The target is a DUF1823 domain-containing protein from Cyanophyceae, and the binder is a minibinder of 83 residues.

Target sequence: MAEITENSLPPLNKATLWGIIRQEISDEVVNALIAYYLGYRCNGDRQGWDLSSVEPSWAQEYPEPPNFIENRPPTVKLTRSIPAENKQLLKEQLGFTGYRIGEFTPRHTRRATAVNWLLSYMVIHGIPLT
Starting binder sequence: NEDDELLEQFDKFNIYVHIFKILLKLIENSKNKEEKKEIFEFLKEIFKKIEKIYEKYKKYSPIIPNPYKDAKELVEKYKKELQ

Modelled complex:
Amino acid sequence: MAEITENSLPPLNKATLWGIIRQEISDEVVNALIAYYLGYRCNGDRQGWDLSSVEPSWAQEYPEPPNFIENRPPTVKLTRSIPAENKQLLKEQLGFTGYRIGEFTPRHTRRATAVNWLLSYMVIHGIPLT
Amino acid sequence: NEDDELLEQFDKFNIYVHIFKILLKLIENSKNKEEKKEIFEFLKEIFKKIEKIYEKYKKYSPIIPNPYKDAKELVEKYKKELQ
Repeated sequence: MAEITENSLPPLNKATLWGIIRQEISDEVVNALIAYYLGYRCNGDRQGWDLSSVEPSWAQEYPEPPNFIENRPPTVKLTRSIPAENKQLLKEQLGFTGYRIGEFTPRHTRRATAVNWLLSYMVIHGIPLT
Repeated sequence: NEDDELLEQFDKFNIYVHIFKILLKLIENSKNKEEKKEIFEFLKEIFKKIEKIYEKYKKYSPIIPNPYKDAKELVEKYKKELQ
């Protein structure tokens, strides 16, 4: 797992989000981004994770950050956590209109979900997309 | 609810896309026109399933791949080739 600290992660901007969509950013970094904004933090030198800022339902089900790109269950939980009014942010804010069928794999759906969740997080917390 | 139905449809869509790609490879590797025609009938059926899901759910989320960016052209290509 990539290190989960603010300084080790790319900024939440259009370049990063498009890099996730285009598979230019690794699964490890995408997973770390989602986990960071869910509240997961390293527990210093100790075993496990600092879950004190993670919503209880996430912390209870996933005491360690899950793999959002390879594993369907955590992606389903992400999808369910996106408010209905934020389901179209990929189109509204990035202009993303979907992958081509020829280039598409199941992992693309999960990366698109990850970006939609990050956009939703930004809207909810008043973080402008630059 | 709508989220559960959408997620189930995404799963079906991913399966149909996988099948679509397999059928394209089978047509490409086929050695005779009659075999290609049989494979093409399945390809058209799968494309219709992809299209139906896309049209129903495109307004909810652009995670659903857009078959009109590339796949439609491929279907039309083989339609002309195989009469």

Every structure here is a computer model, and every binding effect is a model's judgement of the interface; nothing has been measured.

### Trial 1: Asp4→Trp and Asp70→Tyr

What happens when two acidic residues, one in helix 1 and one in helix 3, both become large aromatics? The double swap scores far below the starting design, which remains the parent sequence. Asp4 forms a salt bridge with the target's Arg80. Asp70 rests against Arg100 and Ile101, and its side chain hydrogen-bonds to the backbone of Ile101 and Gly102. The model places neither new residue with confidence. A likely reason is the loss of negative charge beside a basic surface, though the two swaps can't be separated.

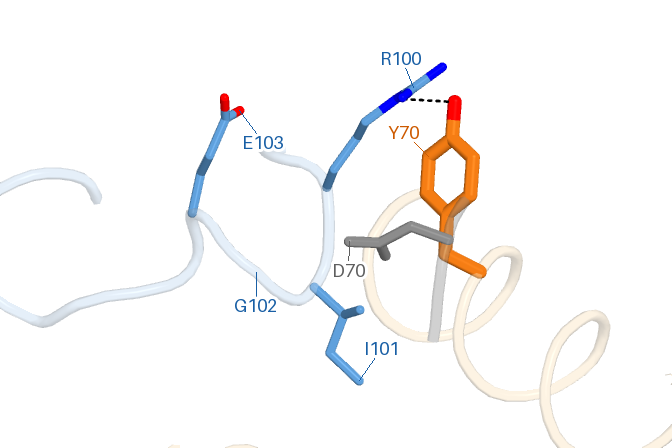
Asp70→Tyr, with the old side chain in gray, the new one in orange and target residues Arg100, Ile101, Gly102 and Glu103 in blue. In every panel, a dashed line is a polar contact in that particular model; the description keeps to bonds found in a majority of the models.

### Trial 2: Asp3→Asn and Phe13→Gly

Can helix 1 do without a charge at position 3 and a ring at position 13? Predicted binding lands far below the parent sequence, which is kept. Asp3 pairs with the target's Lys87, and Phe13 sits against Ile101. Neither replacement gets a reliable position in the model. Asparagine has no charge to offer Lys87 and glycine has no side chain at all, so both losses may contribute.

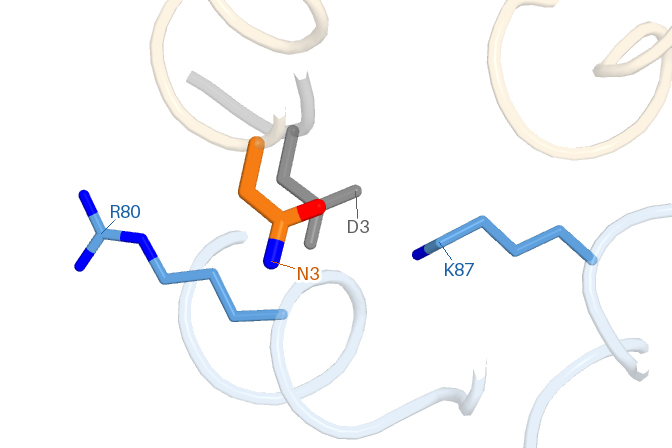
Asp3→Asn, shown with target residues Arg80 and Lys87.

### Trial 3: Tyr60→Asn

Tyr60, in helix 2, reaches the target's Gln88 through its backbone. Does its side chain matter? This single swap scores below the parent sequence, which stays in place. Asparagine could in principle make the same backbone hydrogen bond, but the model is unsure where the residue sits. Perhaps the smaller, more polar side chain supports this stretch less well; the contacts alone don't settle it.

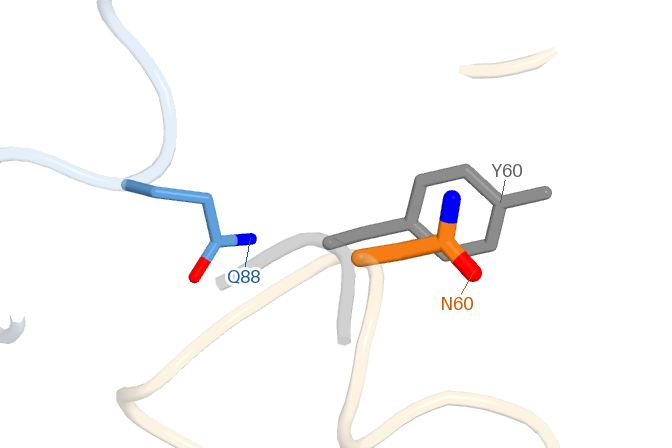
Tyr60→Asn, shown with target residue Gln88.

### Trial 4: Asp4→Glu and Lys69→Glu

What if position 4 keeps its charge but gains length, while Lys69 in helix 3 switches from positive to negative? The pair scores below the parent sequence and isn't carried forward. Lys69 hydrogen-bonds to Thr97 and to the backbone of Gly98, and lies along Arg100. Glu69 keeps only a light touch on Arg100, and Glu4 has no lasting contact in place of the Arg80 salt bridge. The lost polar contacts probably hurt, but the blame can't be divided.

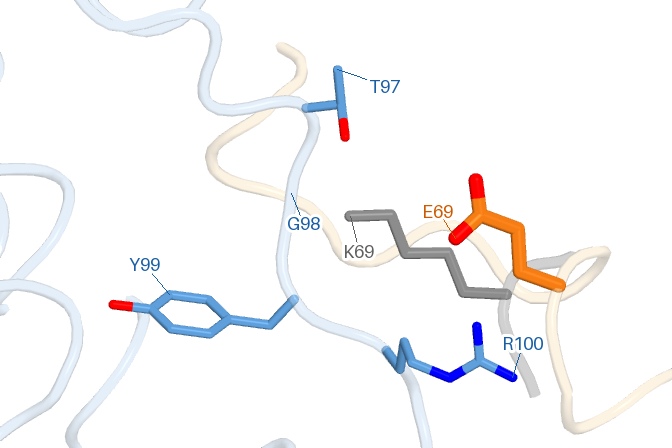
Lys69→Glu, shown with target residues Thr97, Gly98, Tyr99 and Arg100.

### Trial 5: Pro67→Ala

Pro67 sits in helix 3, against the target's Ile101. Would a smaller residue serve there? Alanine scores far above the parent sequence and becomes part of the new one. Ala67 still meets Ile101, adds contact with Phe104, and forms a backbone-to-backbone hydrogen bond with Tyr99. The likely reason is that alanine is compact and, unlike proline, leaves its backbone free for that bond. Some contacts elsewhere shift too, with Phe13 leaving Ile101.

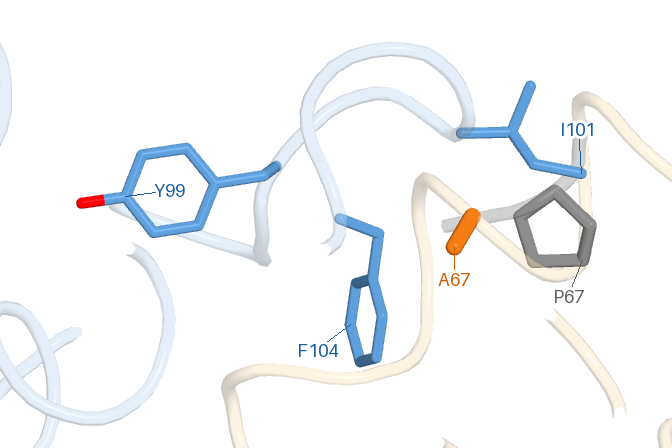
Pro67→Ala, shown with target residues Tyr99, Ile101 and Phe104.

### Trial 6: Lys58→Arg and Asp70→Gln

Can a neutral residue of similar polarity stand in for Asp70 while Lys58, in helix 2, becomes arginine? The pair scores far below the parent sequence, which holds. Asp70 now also has a salt bridge with the target's Arg100. Gln70 keeps the packing and the hydrogen bond to Ile101's backbone but, being uncharged, loses that bridge. Position 58 also loses its backbone hydrogen bond to Gln88. The missing charge is a plausible cause, not an isolated one.

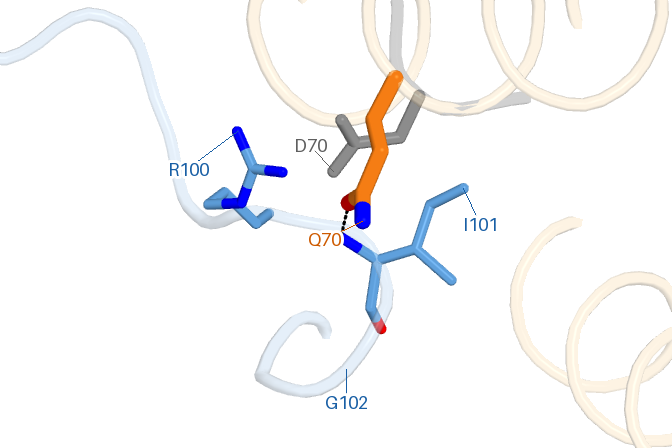
Asp70→Gln, shown with target residues Arg100, Ile101 and Gly102.

### Trial 7: Phe13→Met and Leu74→Pro

How do a flexible side chain in helix 1 and a proline in helix 3 fare together? They score far below the parent sequence, so neither is kept. Met13 still covers the target's Phe104, as Phe13 does, and Leu74 only grazes Ile101 to begin with. Direct contacts therefore explain little. Proline often disrupts helices, which may be the larger problem, but this trial can't show it.

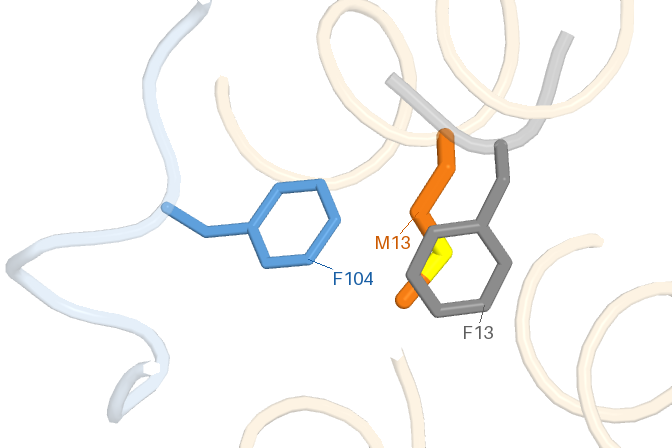
Phe13→Met, shown with target residue Phe104.

### Trial 8: Lys21→Arg and Asp70→Pro

Here one basic residue replaces another in helix 1, while Asp70 becomes proline. What does the model make of it? The design scores far below the parent sequence and is dropped. Lys21's side chain hydrogen-bonds to the backbone of Ile101 and Phe104, and Asp70 pairs with Arg100. Neither new residue is placed confidently. Proline can't replace aspartate's charge, a probable part of the loss.

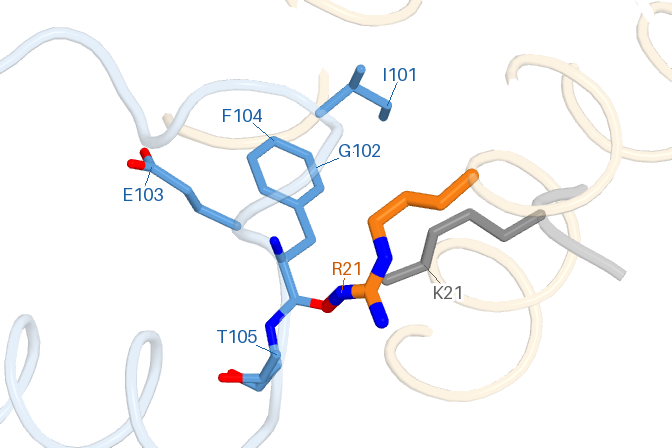
Lys21→Arg, shown with target residues Ile101, Gly102, Glu103, Phe104 and Thr105.

### Trial 9: Pro62→Phe

Pro62 lies in the loop before helix 3, against the target's Gln88 and Leu90. Does a big aromatic find more to hold? It does, yet the swap scores below the parent sequence, which stands. Phe62 keeps the backbone bond with Gly98 and adds contact with Lys87 and Asn116. Meanwhile Phe10 loses Phe104 and Thr109, and Ile63 loses Leu90. The bulkier ring may disturb its neighbors, so added contact isn't automatically a gain.

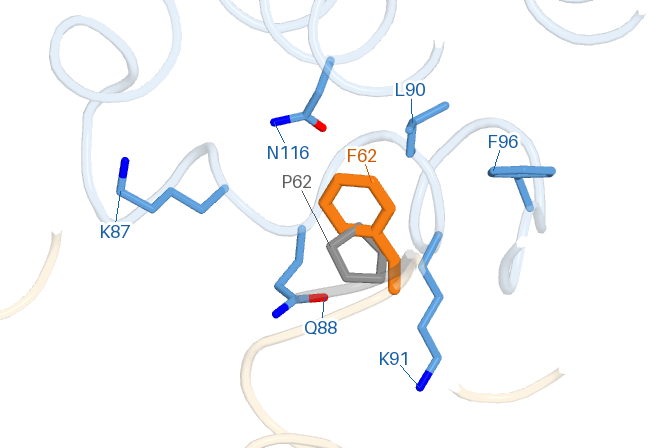
Pro62→Phe, shown with target residues Lys87, Gln88, Leu90, Lys91, Phe96 and Asn116.

### Trial 10: Asp11→Glu and Phe20→Leu

Two conservative swaps in helix 1: a longer acid and a smaller hydrophobe. Are they close enough? Together they score below the parent sequence and go no further. Glu11 preserves the salt bridge with the target's Arg72, but Leu20 only brushes Ile101, where Phe20 sits firmly. The loss of an aromatic ring is the more visible change, though the pair leaves its share unproven.

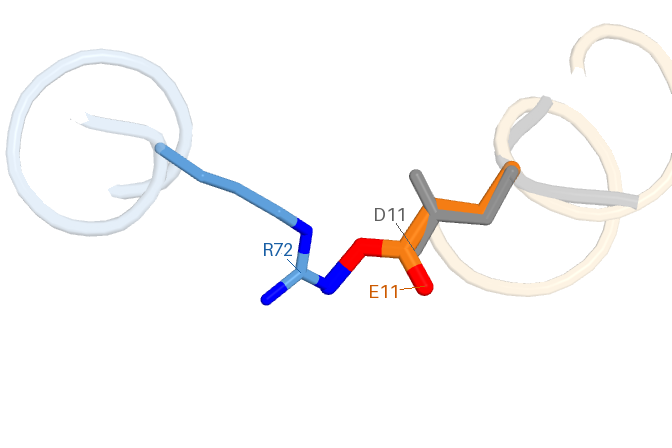
Asp11→Glu, shown with target residue Arg72.

### Trial 11: Asn14→Ala and Pro62→Lys

What if Asn14 in helix 1 is trimmed and the loop's Pro62 gains a positive charge? The result scores far below the parent sequence, which is retained. Ala14 actually sits more firmly against Phe104, Thr105 and Pro106 than Asn14 does. Lys62 keeps the backbone bond with Gly98 but loses Leu90 and comes close to the target's Lys91. Repulsion between like charges is a reasonable suspect, with Asn14→Ala not ruled out.

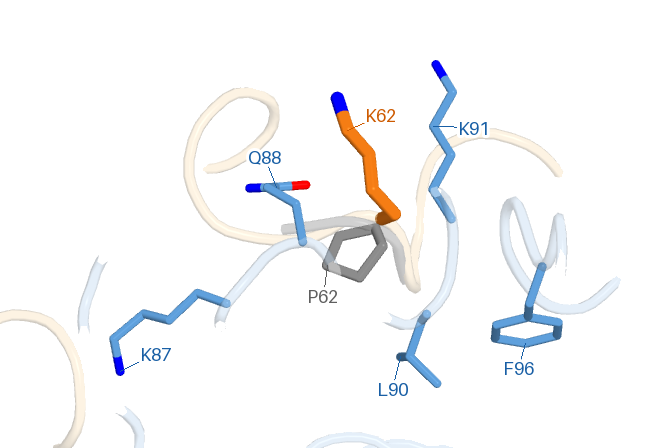
Pro62→Lys, shown with target residues Lys87, Gln88, Leu90, Lys91 and Phe96.

### Trial 12: Val17→Leu and Asp70→Glu

Does one extra carbon matter at Val17 in helix 1 and Asp70 in helix 3? The pair scores far below the parent sequence, which remains unchanged. Yet Leu17 still meets Ile101 and Phe104, and Glu70 retains the Arg100 salt bridge and the bond to Ile101's backbone. The listed contacts don't explain so large a drop. Both side chains are longer, so a tight fit may be strained.

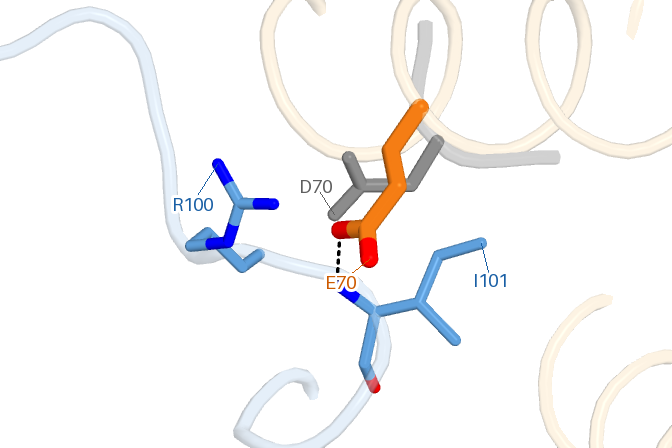
Asp70→Glu, shown with target residues Arg100 and Ile101.

### Trial 13: Lys21→Arg and Phe42→Tyr

Lys21 faces the target, while Phe42, in helix 2, has no lasting contact with it. What does changing both do? The design scores level with the parent sequence, which is kept. Arg21 maintains the hydrogen bonds to the backbone of Ile101 and Phe104 and adds contact with Gly102. Tyr42 stays clear of the target. Like charge at 21 probably accounts for the similar interface.

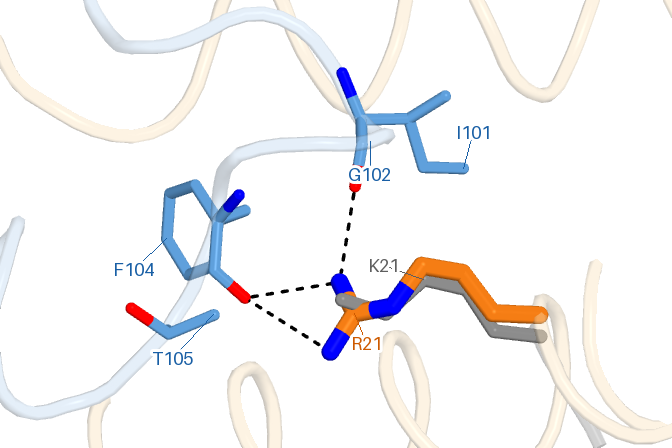
Lys21→Arg, made alongside Phe42→Tyr, shown with target residues Ile101, Gly102, Phe104 and Thr105.

### Trial 14: Lys21→Arg

And Lys21→Arg by itself? It matches the parent sequence, with no clear gain, so lysine stays. The contacts are those of the previous trial: hydrogen bonds to the backbone of Ile101 and Phe104, plus packing on Ile101 and Gly102. Either basic side chain seems to suit this spot. That makes Asp70→Pro the likelier source of the drop in trial 8.

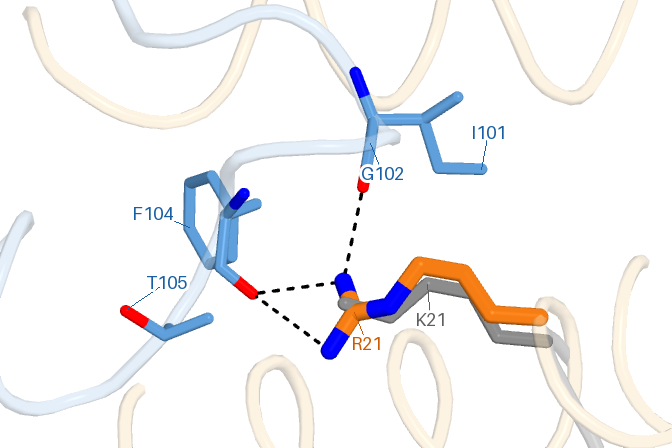
Lys21→Arg alone, shown with target residues Ile101, Gly102, Phe104 and Thr105.

### Trial 15: Asn14→Trp and Ala67→Leu

Is there room for larger hydrophobic residues at position 14 in helix 1 and position 67 in helix 3? The pair scores far below the parent sequence and is set aside. Asn14 lightly touches Phe104 through Thr109, while Ala67 lies close against Ile101 and Phe104. The model can't settle either new side chain. Sheer size is the probable difficulty, at one site or both.

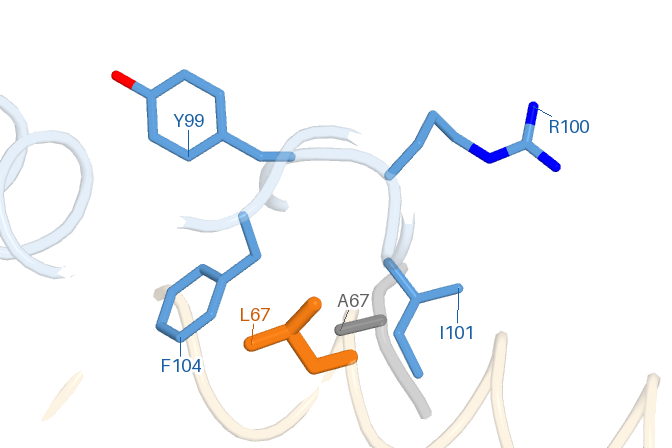
Ala67→Leu, shown with target residues Tyr99, Arg100, Ile101 and Phe104.

### Trial 16: Leu7→Val and Asp11→Asn

Helix 1 now gets a smaller hydrophobe at 7 and a neutral residue at 11. Is the lost charge affordable? The pair scores above the parent sequence, and both swaps are carried forward. Val7 contacts the target's Val76 instead of Thr79. Asn11 gives up the salt bridge with Arg72 but still rests on it, and nearby Leu6 gains contact with Lys87. The smaller Val7 may fit better, but neither swap is tested alone.

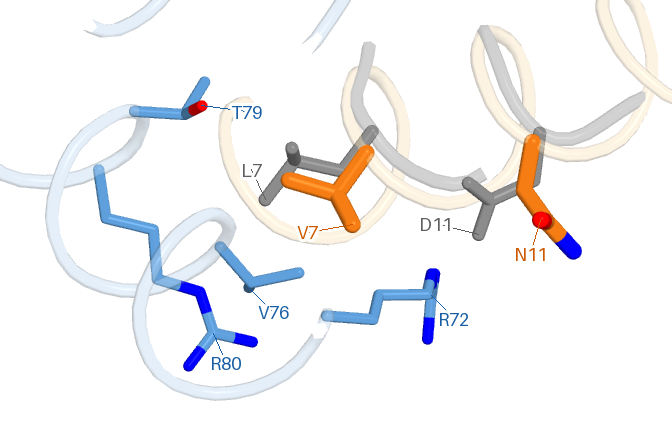
Leu7→Val and Asp11→Asn, shown with target residues Arg72, Val76, Thr79 and Arg80.

### Trial 17: Asn11→Asp and Asn14→Ala

With Val7 in place, what if position 11 regains its acid and Asn14 becomes alanine? The design scores far below the parent sequence, so both asparagines stay. On paper the contacts look richer: Asp11 bridges Arg72 and Arg110, and Ala14 packs more closely on Phe104, Thr105 and Pro106. Against that, Leu6 loses Lys87 and Val17 loses Phe104. These contacts don't clearly explain the size of the drop.

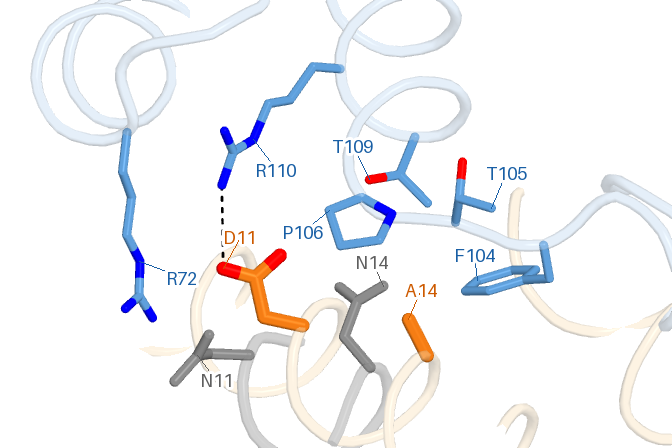
Asn11→Asp and Asn14→Ala, shown with target residues Arg72, Phe104, Thr105, Pro106, Thr109 and Arg110.

### Trial 18: Phe13→Ile

Can a branched aliphatic residue replace the ring at position 13? Isoleucine scores below the parent sequence, and phenylalanine is kept. Both side chains sit against the target's Phe104, and Asn14 even gains contact with Pro106. The likely cost is the aromatic ring and its larger surface.

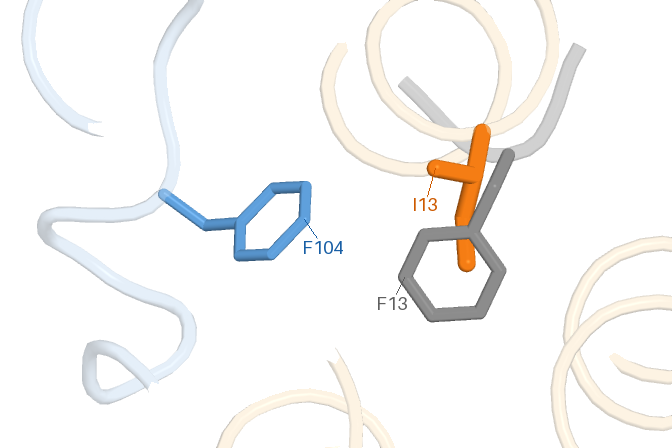
Phe13→Ile, shown with target residue Phe104.

### The best design

The best-scoring design carries Leu7→Val, Asp11→Asn and Pro67→Ala, and scores far above the start.

Final binder sequence: NEDDELVEQFNKFNIYVHIFKILLKLIENSKNKEEKKEIFEFLKEIFKKIEKIYEKYKKYSPIIPNAYKDAKELVEKYKKELQ

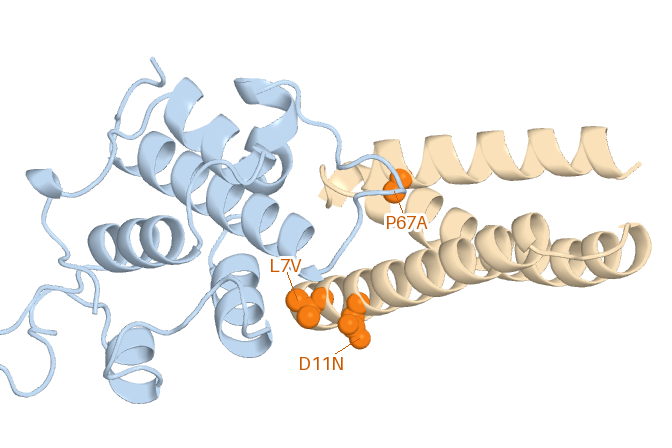
The whole modelled complex, with the target in pale blue, the binder in pale orange and the side chains that differ from the start as orange spheres.

### What this target wants from a binder

The predictions favor a compact helix 3 against the target's 97–104 loop. Position 67 wants a small residue: alanine is the clearest gain, and leucine appears only in a failing pair. Position 70 favors aspartate, facing Arg100 and Ile101. Tyrosine, glutamine, proline and glutamate all accompany large drops, though always with a second swap. Lys69 also looks worth keeping, on paired evidence.

In helix 1, position 13 favors phenylalanine over isoleucine; glycine and methionine fail only in pairs. Phe20 looks useful against Ile101, with the same caveat. Position 21 accepts lysine or arginine. Asp3 and Asp4 suit basic Lys87 and Arg80, but their swaps never stand alone. Val7 and Asn11 are favored together, so their separate merits remain open. Asn14 is best left alone for now, since alanine and tryptophan occur only in failing combinations.

Near Gln88, keep Tyr60, and keep Pro62 in the loop: phenylalanine scores lower there, and lysine brings a positive charge close to Lys91. Avoid bulk at 67, and be wary of new prolines in helix 3. Above all, don't simply count contacts, because several designs gain them and still score lower.